# Designing a nanobody against SsbB

The target was SsbB, a single-stranded DNA-binding protein from Eubacteriales. The site was a patch of strands and loops that mixes nonpolar side chains with charged and polar ones.

Target sequence: MLNEVILVGRLVDDPLTIKKPPESITLETIRGYKNGDGRYDSDFLEVKLWRGVSQTLMNQAHQGSLVTIKGRLEQHAANMEIIAEKVSLLDPYIR

Starting nanobody: QVQLVESGGGLVQAGGSLRLSCAASESISSFVNMGWFRQAPGPEREFVATIILQLNRTYYRNSVKGRFTISRDNAKNTVYLQMNNMKPEDTAVYYCAAAYRLAFPKPEDYDYWGQGTQVTVSS

Backbone model:
């Protein structure tokens, strides 16, 4: 069965203030359509990370880094969670 | 064009407090980030504090944590910086900045800037 999530967003979290690899991160993602003021609104999405991915991300990223996620949706109790399977950093100068 | 106007700067003795205000010419709810930078003599503006408006999440330069608090009043389209226990090294021109995107430590990522307000802390 197909269950895939693909995201590109900017890292909200600050790796410089984190001492342990976090279990999740927050990404700013931009909607693909304009609001009433002619701007694209942001969504803030929580993404769960396994320890190896989290460690690599905290070593290489900074606050505002452009991050790509390939992952899946999982139901945990009453919540729908985004689980990262692959995380990549993009050029931080792309807006 | 959005305009940001800072106020509340001035002279304060070490250990004292000031509150800066930044009034925006449009609703601040359209921004992702609003925040404060400061510039002492020199070319670089230094990050001080920011708020991510949709998350109500705040971030601070380490040297001001516990002393400075950023807050907002959406009804007044205003962001505040409460500065307590001020030190001579806090002396600078303080600038308000706003961005439609995540931007906090990089001044070049902000879309609008105020004119600045002088803060001077005497020893």

Numbering runs sequentially along each chain rather than following an antibody scheme. All structures and binding effects here were computed, and none was measured.

At the start, the nanobody's CDR2 loop gathered around the target's Phe44, while CDR3 stretched from the target's Arg39 across Glu28 to Gln63. Each step made substitutions in the working design, meaning the best nanobody so far, and was compared with it.

Step 1. With I52F and R101Y introduced, predicted binding fell sharply. Ile52 in CDR2 had rested against the target's Phe44, while Arg101 in CDR3 had touched the target's Ile30 and hydrogen-bonded to the backbone of Tyr40. The variant could not be placed reliably. Either rigid ring may have been a poor fit.

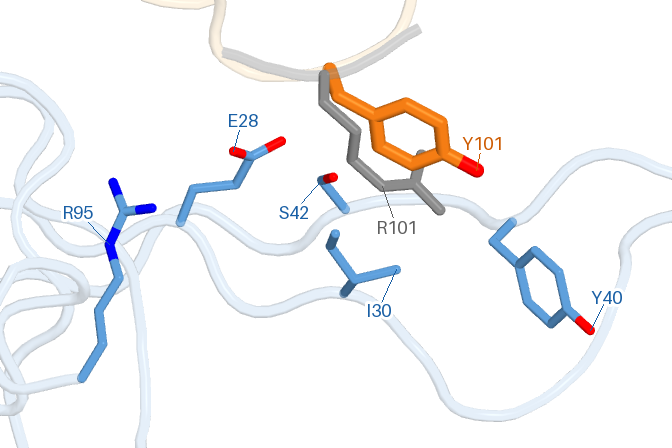
R101Y near the target's Glu28, Ile30 and Tyr40, with the old side chain gray, the new one orange and target residues blue. The close-ups each come from a single predicted structure, whose polar contacts are dashed; only those that persist from model to model count as bonds in the text.

Step 2. For V32Y, the computed change in binding was a large decrease. Val32 in CDR1 had only grazed the target's Glu28, Ser42 and Phe44, and the tyrosine variant found no dependable binding position. The much larger side chain may not have fitted the interface as it then stood.

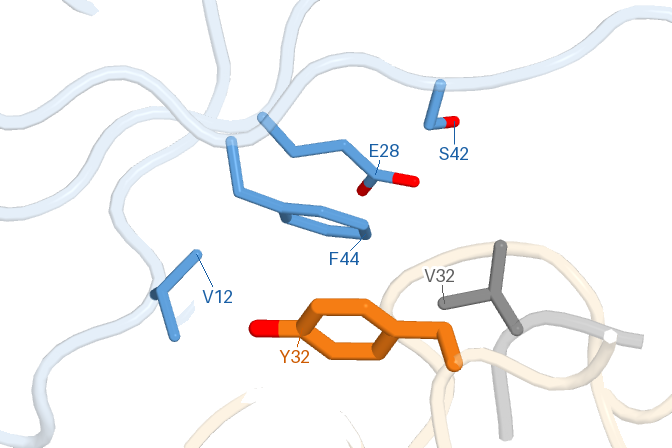
V32Y beside the target's Glu28, Ser42 and Phe44.

Step 3. R57F and P105L were evaluated together, and the variant was predicted to bind far more weakly. Arg57 in CDR2 had hydrogen-bonded to the target's Thr26, which a phenylalanine side chain cannot do. Pro105 had no regular contact but may have shaped CDR3. With no clear placement, the cause stayed open.

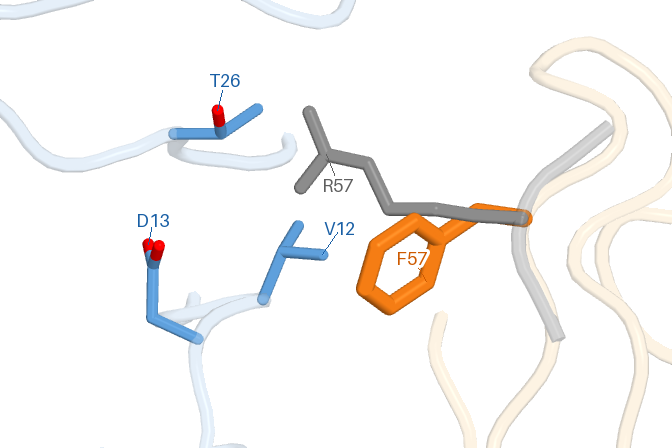
R57F laid onto the earlier design's pose, near the target's Val12, Asp13 and Thr26.

Step 4. Against the working design, the variant with L55N and L102V was expected to bind much less tightly. Leu55 in CDR2 had touched the target's Val12 and Phe44. Leu102 in CDR3 had nestled against the target's Arg10, Val12 and Glu28, with a backbone hydrogen bond to Glu28. No convincing complex emerged, perhaps because asparagine is polar and valine has less reach.

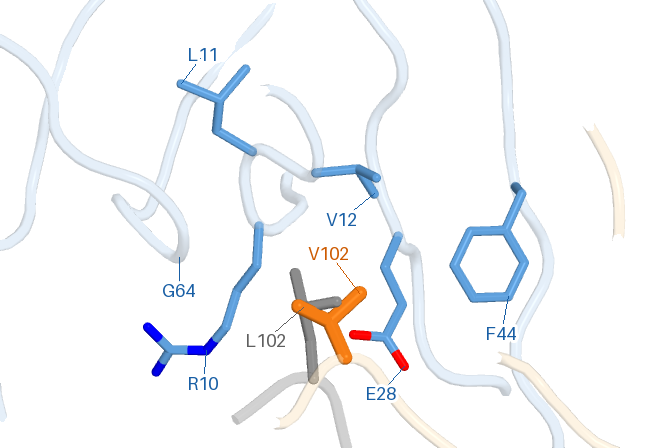
L102V among the target's Arg10, Val12, Glu28 and Phe44.

Step 5. The variant with L55V, Y59G, L102P and F104L looked like a far worse binder in the prediction. Besides both leucines, it gave up Tyr59, which brushed the target's Val12 and Gln63, and Phe104, which leaned on Gln63. Its position was uncertain. Lost nonpolar surface and a stiffened CDR3 backbone were both possible explanations.

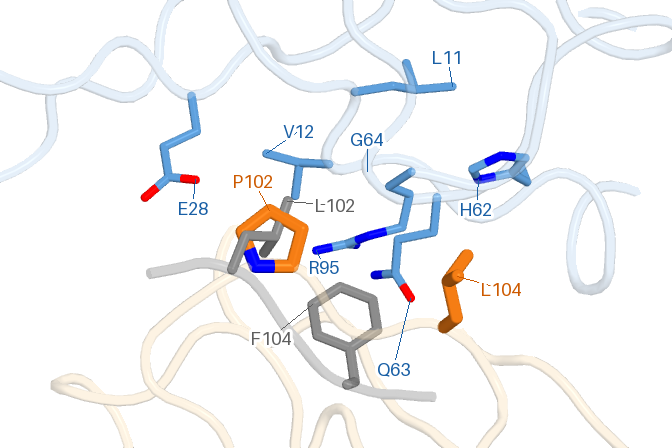
L102P and F104L near the target's Val12, Glu28 and Gln63.

Step 6. When R101W and K106Q were introduced in CDR3, modelled binding was badly impaired, and no reliable complex formed. Lys106 had no lasting contact, so suspicion fell on replacing Arg101 beside the target's Ile30 and Tyr40. Both substitutions removed a positive charge, however, and their effects could not be separated.

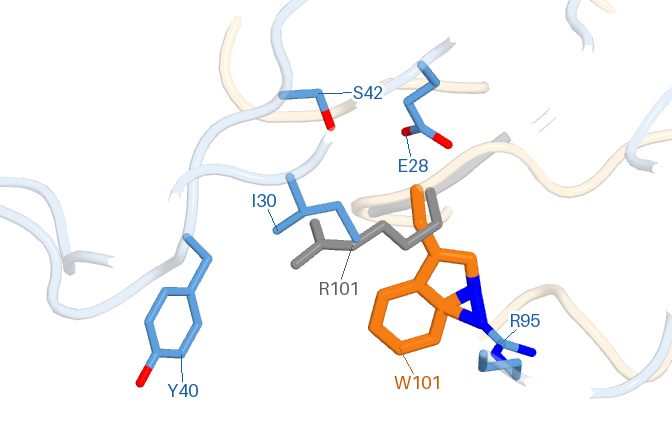
R101W beside the target's Ile30, Tyr40 and Ser42.

Step 7. For L102N alone, predicted binding decreased. Asparagine kept the backbone hydrogen bond to the target's Glu28 but lost leucine's close contacts with Arg10, Val12 and Glu28. The two side chains are similar in size, which suggested that nonpolar character mattered here and that the backbone bond was not enough.

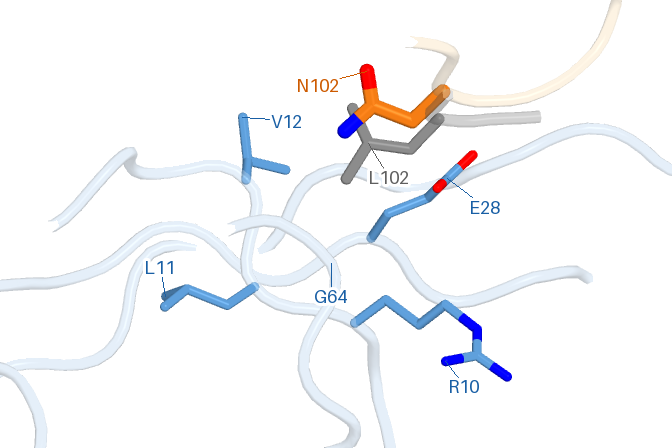
L102N facing the target's Arg10, Val12 and Glu28.

Step 8. Evaluated as a pair, S30N and L55R gave far weaker computed binding and no settled placement. Ser30 in CDR1 had only skimmed the target's Arg39. The likelier culprit was arginine at 55, which put a charge where leucine had met the target's nonpolar Val12 and Phe44.

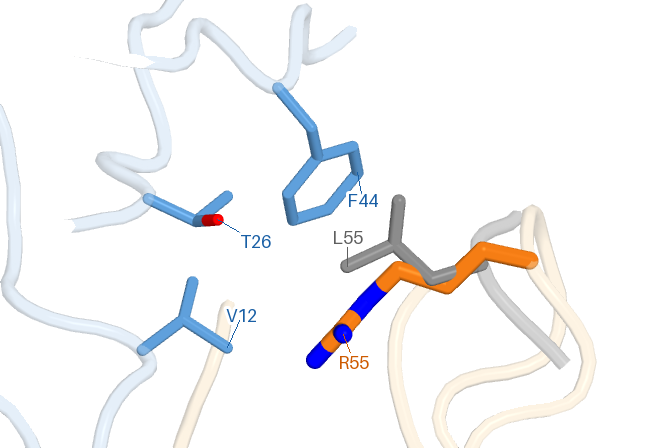
L55R laid onto the earlier design's pose, near the target's Val12, Thr26 and Phe44.

Step 9. Next to the working design, the R101P variant was predicted to bind more weakly. It could not be positioned with confidence. Proline lacks the reach that took arginine to the target's Ile30 and Tyr40, and it also restricts the backbone, so either contacts or loop shape may have suffered.

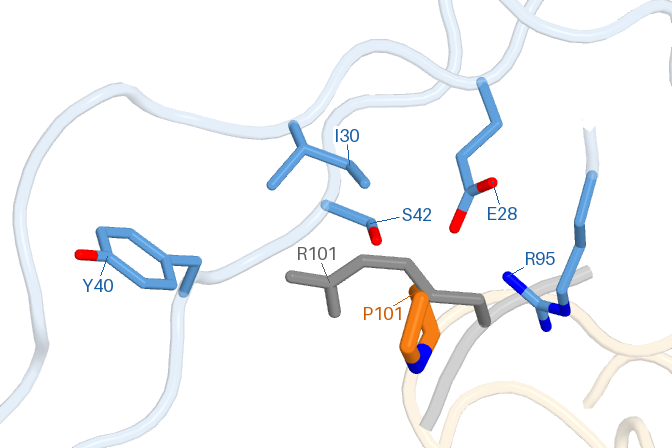
R101P near the target's Glu28, Ile30 and Tyr40.

Step 10. The variant with S30A and L102E looked much worse for predicted binding, with no trustworthy placement. The nanobody's Ser30 had made little contact to begin with. Glutamate at 102 would have brought a negative charge up to the target's own Glu28, a plausible source of repulsion.

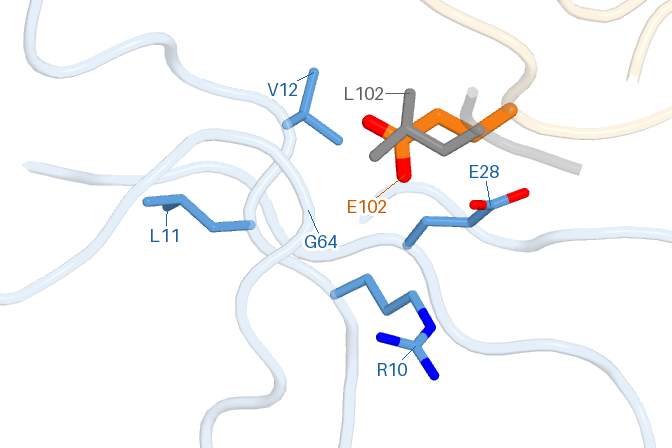
L102E facing the target's Arg10, Val12 and Glu28.

Step 11. With F104Y introduced, predicted binding stayed about the same. Tyrosine leaned on the target's Gln63 as phenylalanine had, and its hydroxyl found no partner. The nanobody's Tyr59 picked up a contact with the target's Asp14, but the starting sequence remained the working design.

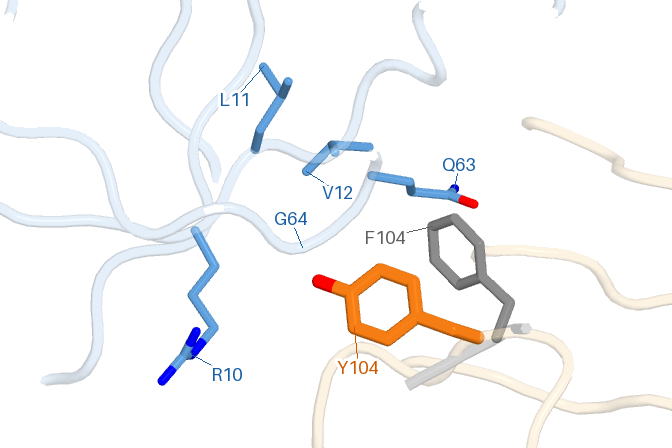
F104Y beside the target's Val12, Gln63 and Gly64.

Step 12. For L102M with F104Y, computed binding increased, and both were carried forward. Met102 kept the backbone bond to the target's Glu28 and the contact with Val12, but now lay against Leu11 and Gln63 rather than Arg10 and Glu28. Tyr104 stayed on the target's Gln63 while touching and hydrogen-bonding to Asp14, which the nanobody's Tyr59 also reached. Since F104Y alone had been neutral, the flexible, nonpolar methionine seemed to make the difference, possibly by helping the tyrosine settle.

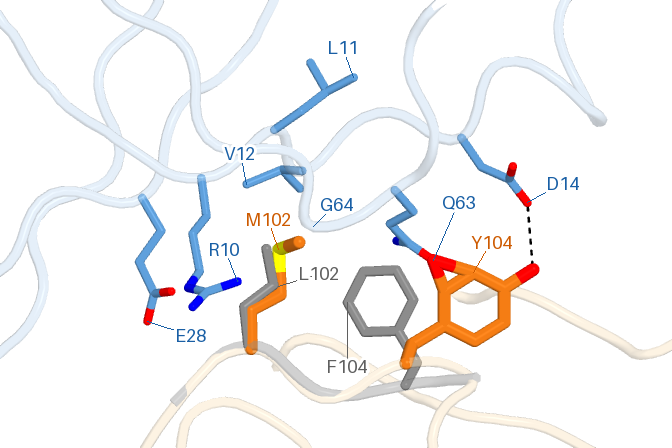
L102M and F104Y among the target's Leu11, Val12, Asp14, Glu28 and Gln63.

Step 13. N33E, L55I, Y100W and P105T were evaluated together, and the variant was predicted to bind more strongly, becoming the working design. The new residues did what the old ones had: Ile55 met the target's Phe44, Trp100 lay against Arg39, Thr105 grazed Gln63, and Glu33 made no regular contact.

The shifts came elsewhere. Met102 moved from the target's Val12 to Phe44, and Tyr104 traded its bond to the target's Asp14 for one to Glu28, adding contact with Arg10. Arg101 lost its bond to the target's Tyr40. CDR3 seemed to have reseated, but no single substitution could be credited.

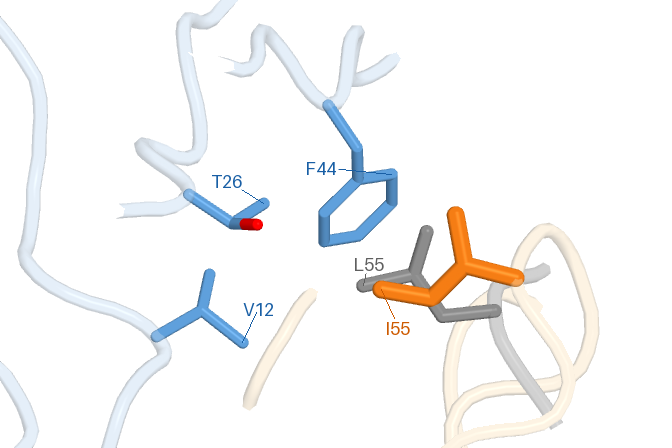
L55I near the target's Val12, Thr26 and Phe44.

Step 14. Compared with the working design, the variant with Q54Y and R57Q in CDR2 was expected to bind less tightly. Tyr54 touched the target's Phe44 just as glutamine had. Arg57, though, had by now paired its hydrogen bond to the target's Thr26 with a salt bridge to Asp13. The shorter, neutral Gln57 kept neither, which probably explained the drop.

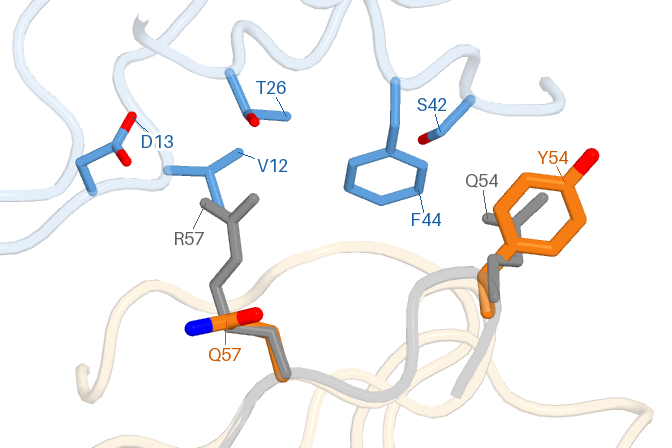
R57Q and Q54Y near the target's Asp13, Thr26 and Phe44.

Step 15. The V32Y variant looked like a better binder in the prediction, and it became the working design. Valine had touched only the target's Phe44. Tyrosine lay against both Phe44 and Ser42 and hydrogen-bonded to Asp41 and the Ser42 backbone. These gains apparently outweighed the loss of Arg101's contact with the target's Ile30 and Met102's backbone bond to Glu28. The same substitution had fared very badly in step 2, so the intervening changes may have made room for the ring.

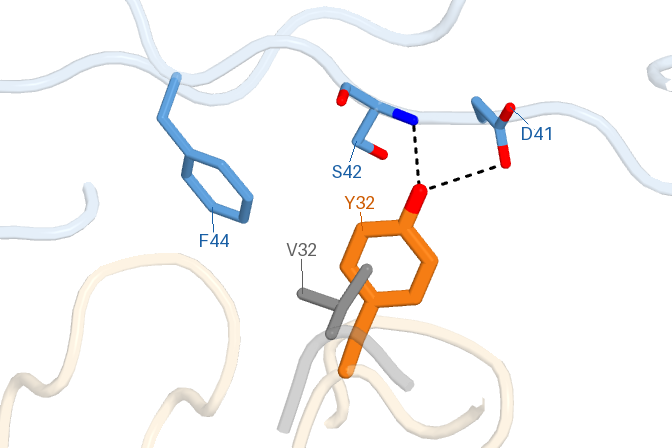
V32Y beside the target's Asp41, Ser42 and Phe44.

Step 16. When I55P and Y59K were introduced in CDR2, predicted binding was severely impaired, leaving no clear placement. Ile55 had rested on the target's Phe44, while Tyr59 had come to lie against Asp14 and Gln63 and hydrogen-bond to the Val12 backbone. Proline may have distorted the loop, or lysine may have been a poor stand-in for the ring.

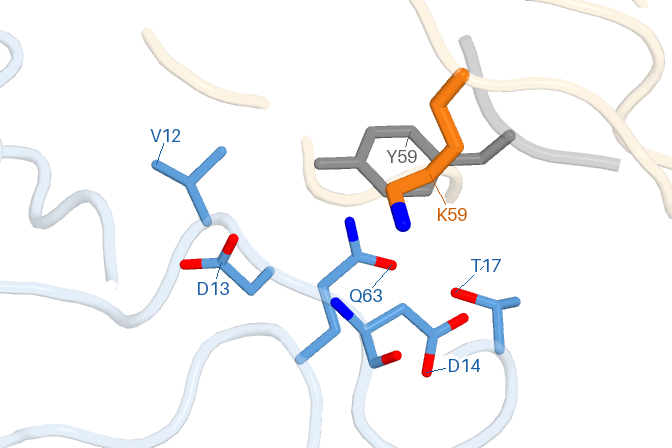
Y59K near the target's Val12, Asp14 and Gln63.

Step 17. For W100E with M102N, the modelled change in binding was a steep decrease, and the variant could not be seated reliably. Trp100 had covered the target's Arg39, and Met102 had touched Glu28 and Phe44. Glutamate might have paired with Arg39, but any such benefit fell short. The result echoed the cost of asparagine at 102 in step 7.

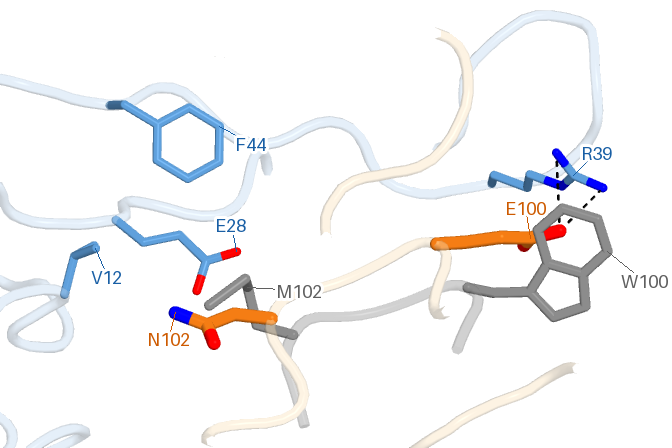
M102N and W100E near the target's Glu28, Arg39 and Phe44.

Step 18. Y32V, Q54R, R57K and M102L, evaluated together, gave far weaker predicted binding. Val32 retained only the contact with the target's Phe44, and Lys57, although still positive, lost arginine's hold on Val12, Asp13 and Thr26. Tyr104 let go of the target's Arg10 and Glu28, and Tyr59 of Asp14. There were gains, including a bond from Arg54 to the target's Ser42 backbone and contact between Leu102 and Val12, but the lost polar anchors seemed to matter more.

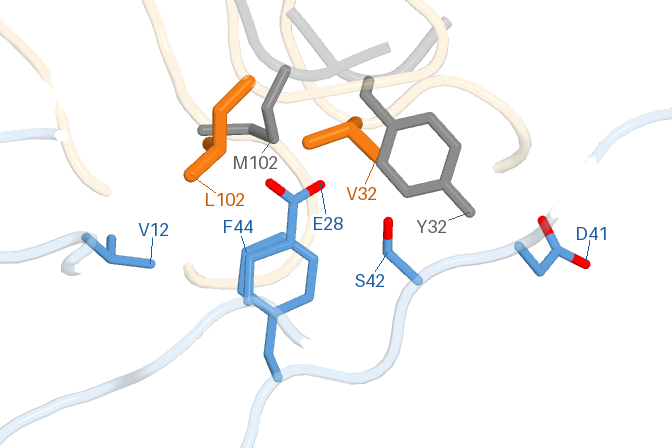
Y32V and M102L near the target's Glu28, Asp41, Ser42 and Phe44.

Step 19. Set against the working design, the variant with Y32V, N56G, Y104F and T105E was computed to bind more weakly. Val32 again lacked the bonds to the target's Asp41 and Ser42. Phe104 stayed against the target's Gln63 and Gly64 but lost Arg10 and the bond to Glu28. Neither Gly56 nor Glu105 made regular contact. Met102 gained a hold on the target's Arg10, which apparently did not make up for losing the tyrosines.

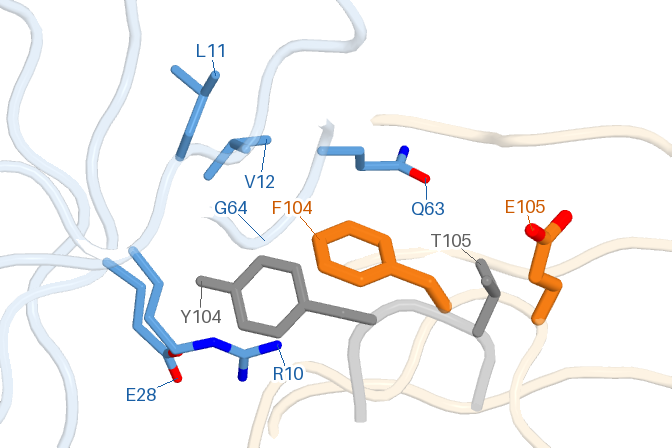
Y104F and T105E near the target's Arg10, Glu28, Gln63 and Gly64.

The best design overall came from step 15 and carried V32Y, N33E, L55I, Y100W, L102M, F104Y and P105T. It was predicted to bind far better than the starting nanobody, although confidence in its interface was only moderate.

Final nanobody: QVQLVESGGGLVQAGGSLRLSCAASESISSFYEMGWFRQAPGPEREFVATIILQINRTYYRNSVKGRFTISRDNAKNTVYLQMNNMKPEDTAVYYCAAAWRMAYTKPEDYDYWGQGTQVTVSS

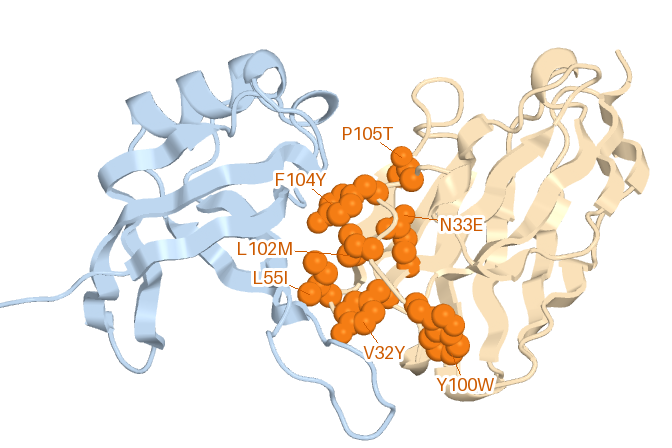
The final complex, with the target pale blue, the nanobody pale orange and side chains that differ from the start as orange spheres.

The predictions favored a binder that surrounded the target's Phe44, here with Tyr32, Ile52, Gln54, Ile55 and Met102. Positions 55 and 102 did best with sizeable nonpolar side chains: leucine or isoleucine at 55, and methionine at 102 when paired with Tyr104.

Around that center, the predictions favored side chains that could both lie against the target and hydrogen-bond to it. Tyr32 reached the target's Asp41 and Ser42, though it helped only after other changes were in place. Tyr104 reached the target's Glu28, Tyr59 the Val12 backbone, and Arg57 both Asp13 and Thr26. An aromatic ring at 100 covered the target's Arg39.

The things to avoid were polar or charged residues at 55 and 102, proline at 55, 101 or 102, and replacing Arg57, even with lysine. Arg101 was also safest left alone, although its contacts had faded by the end. Most of these warnings came from combined substitutions, and only L102N and R101P among them were predicted to weaken binding on their own.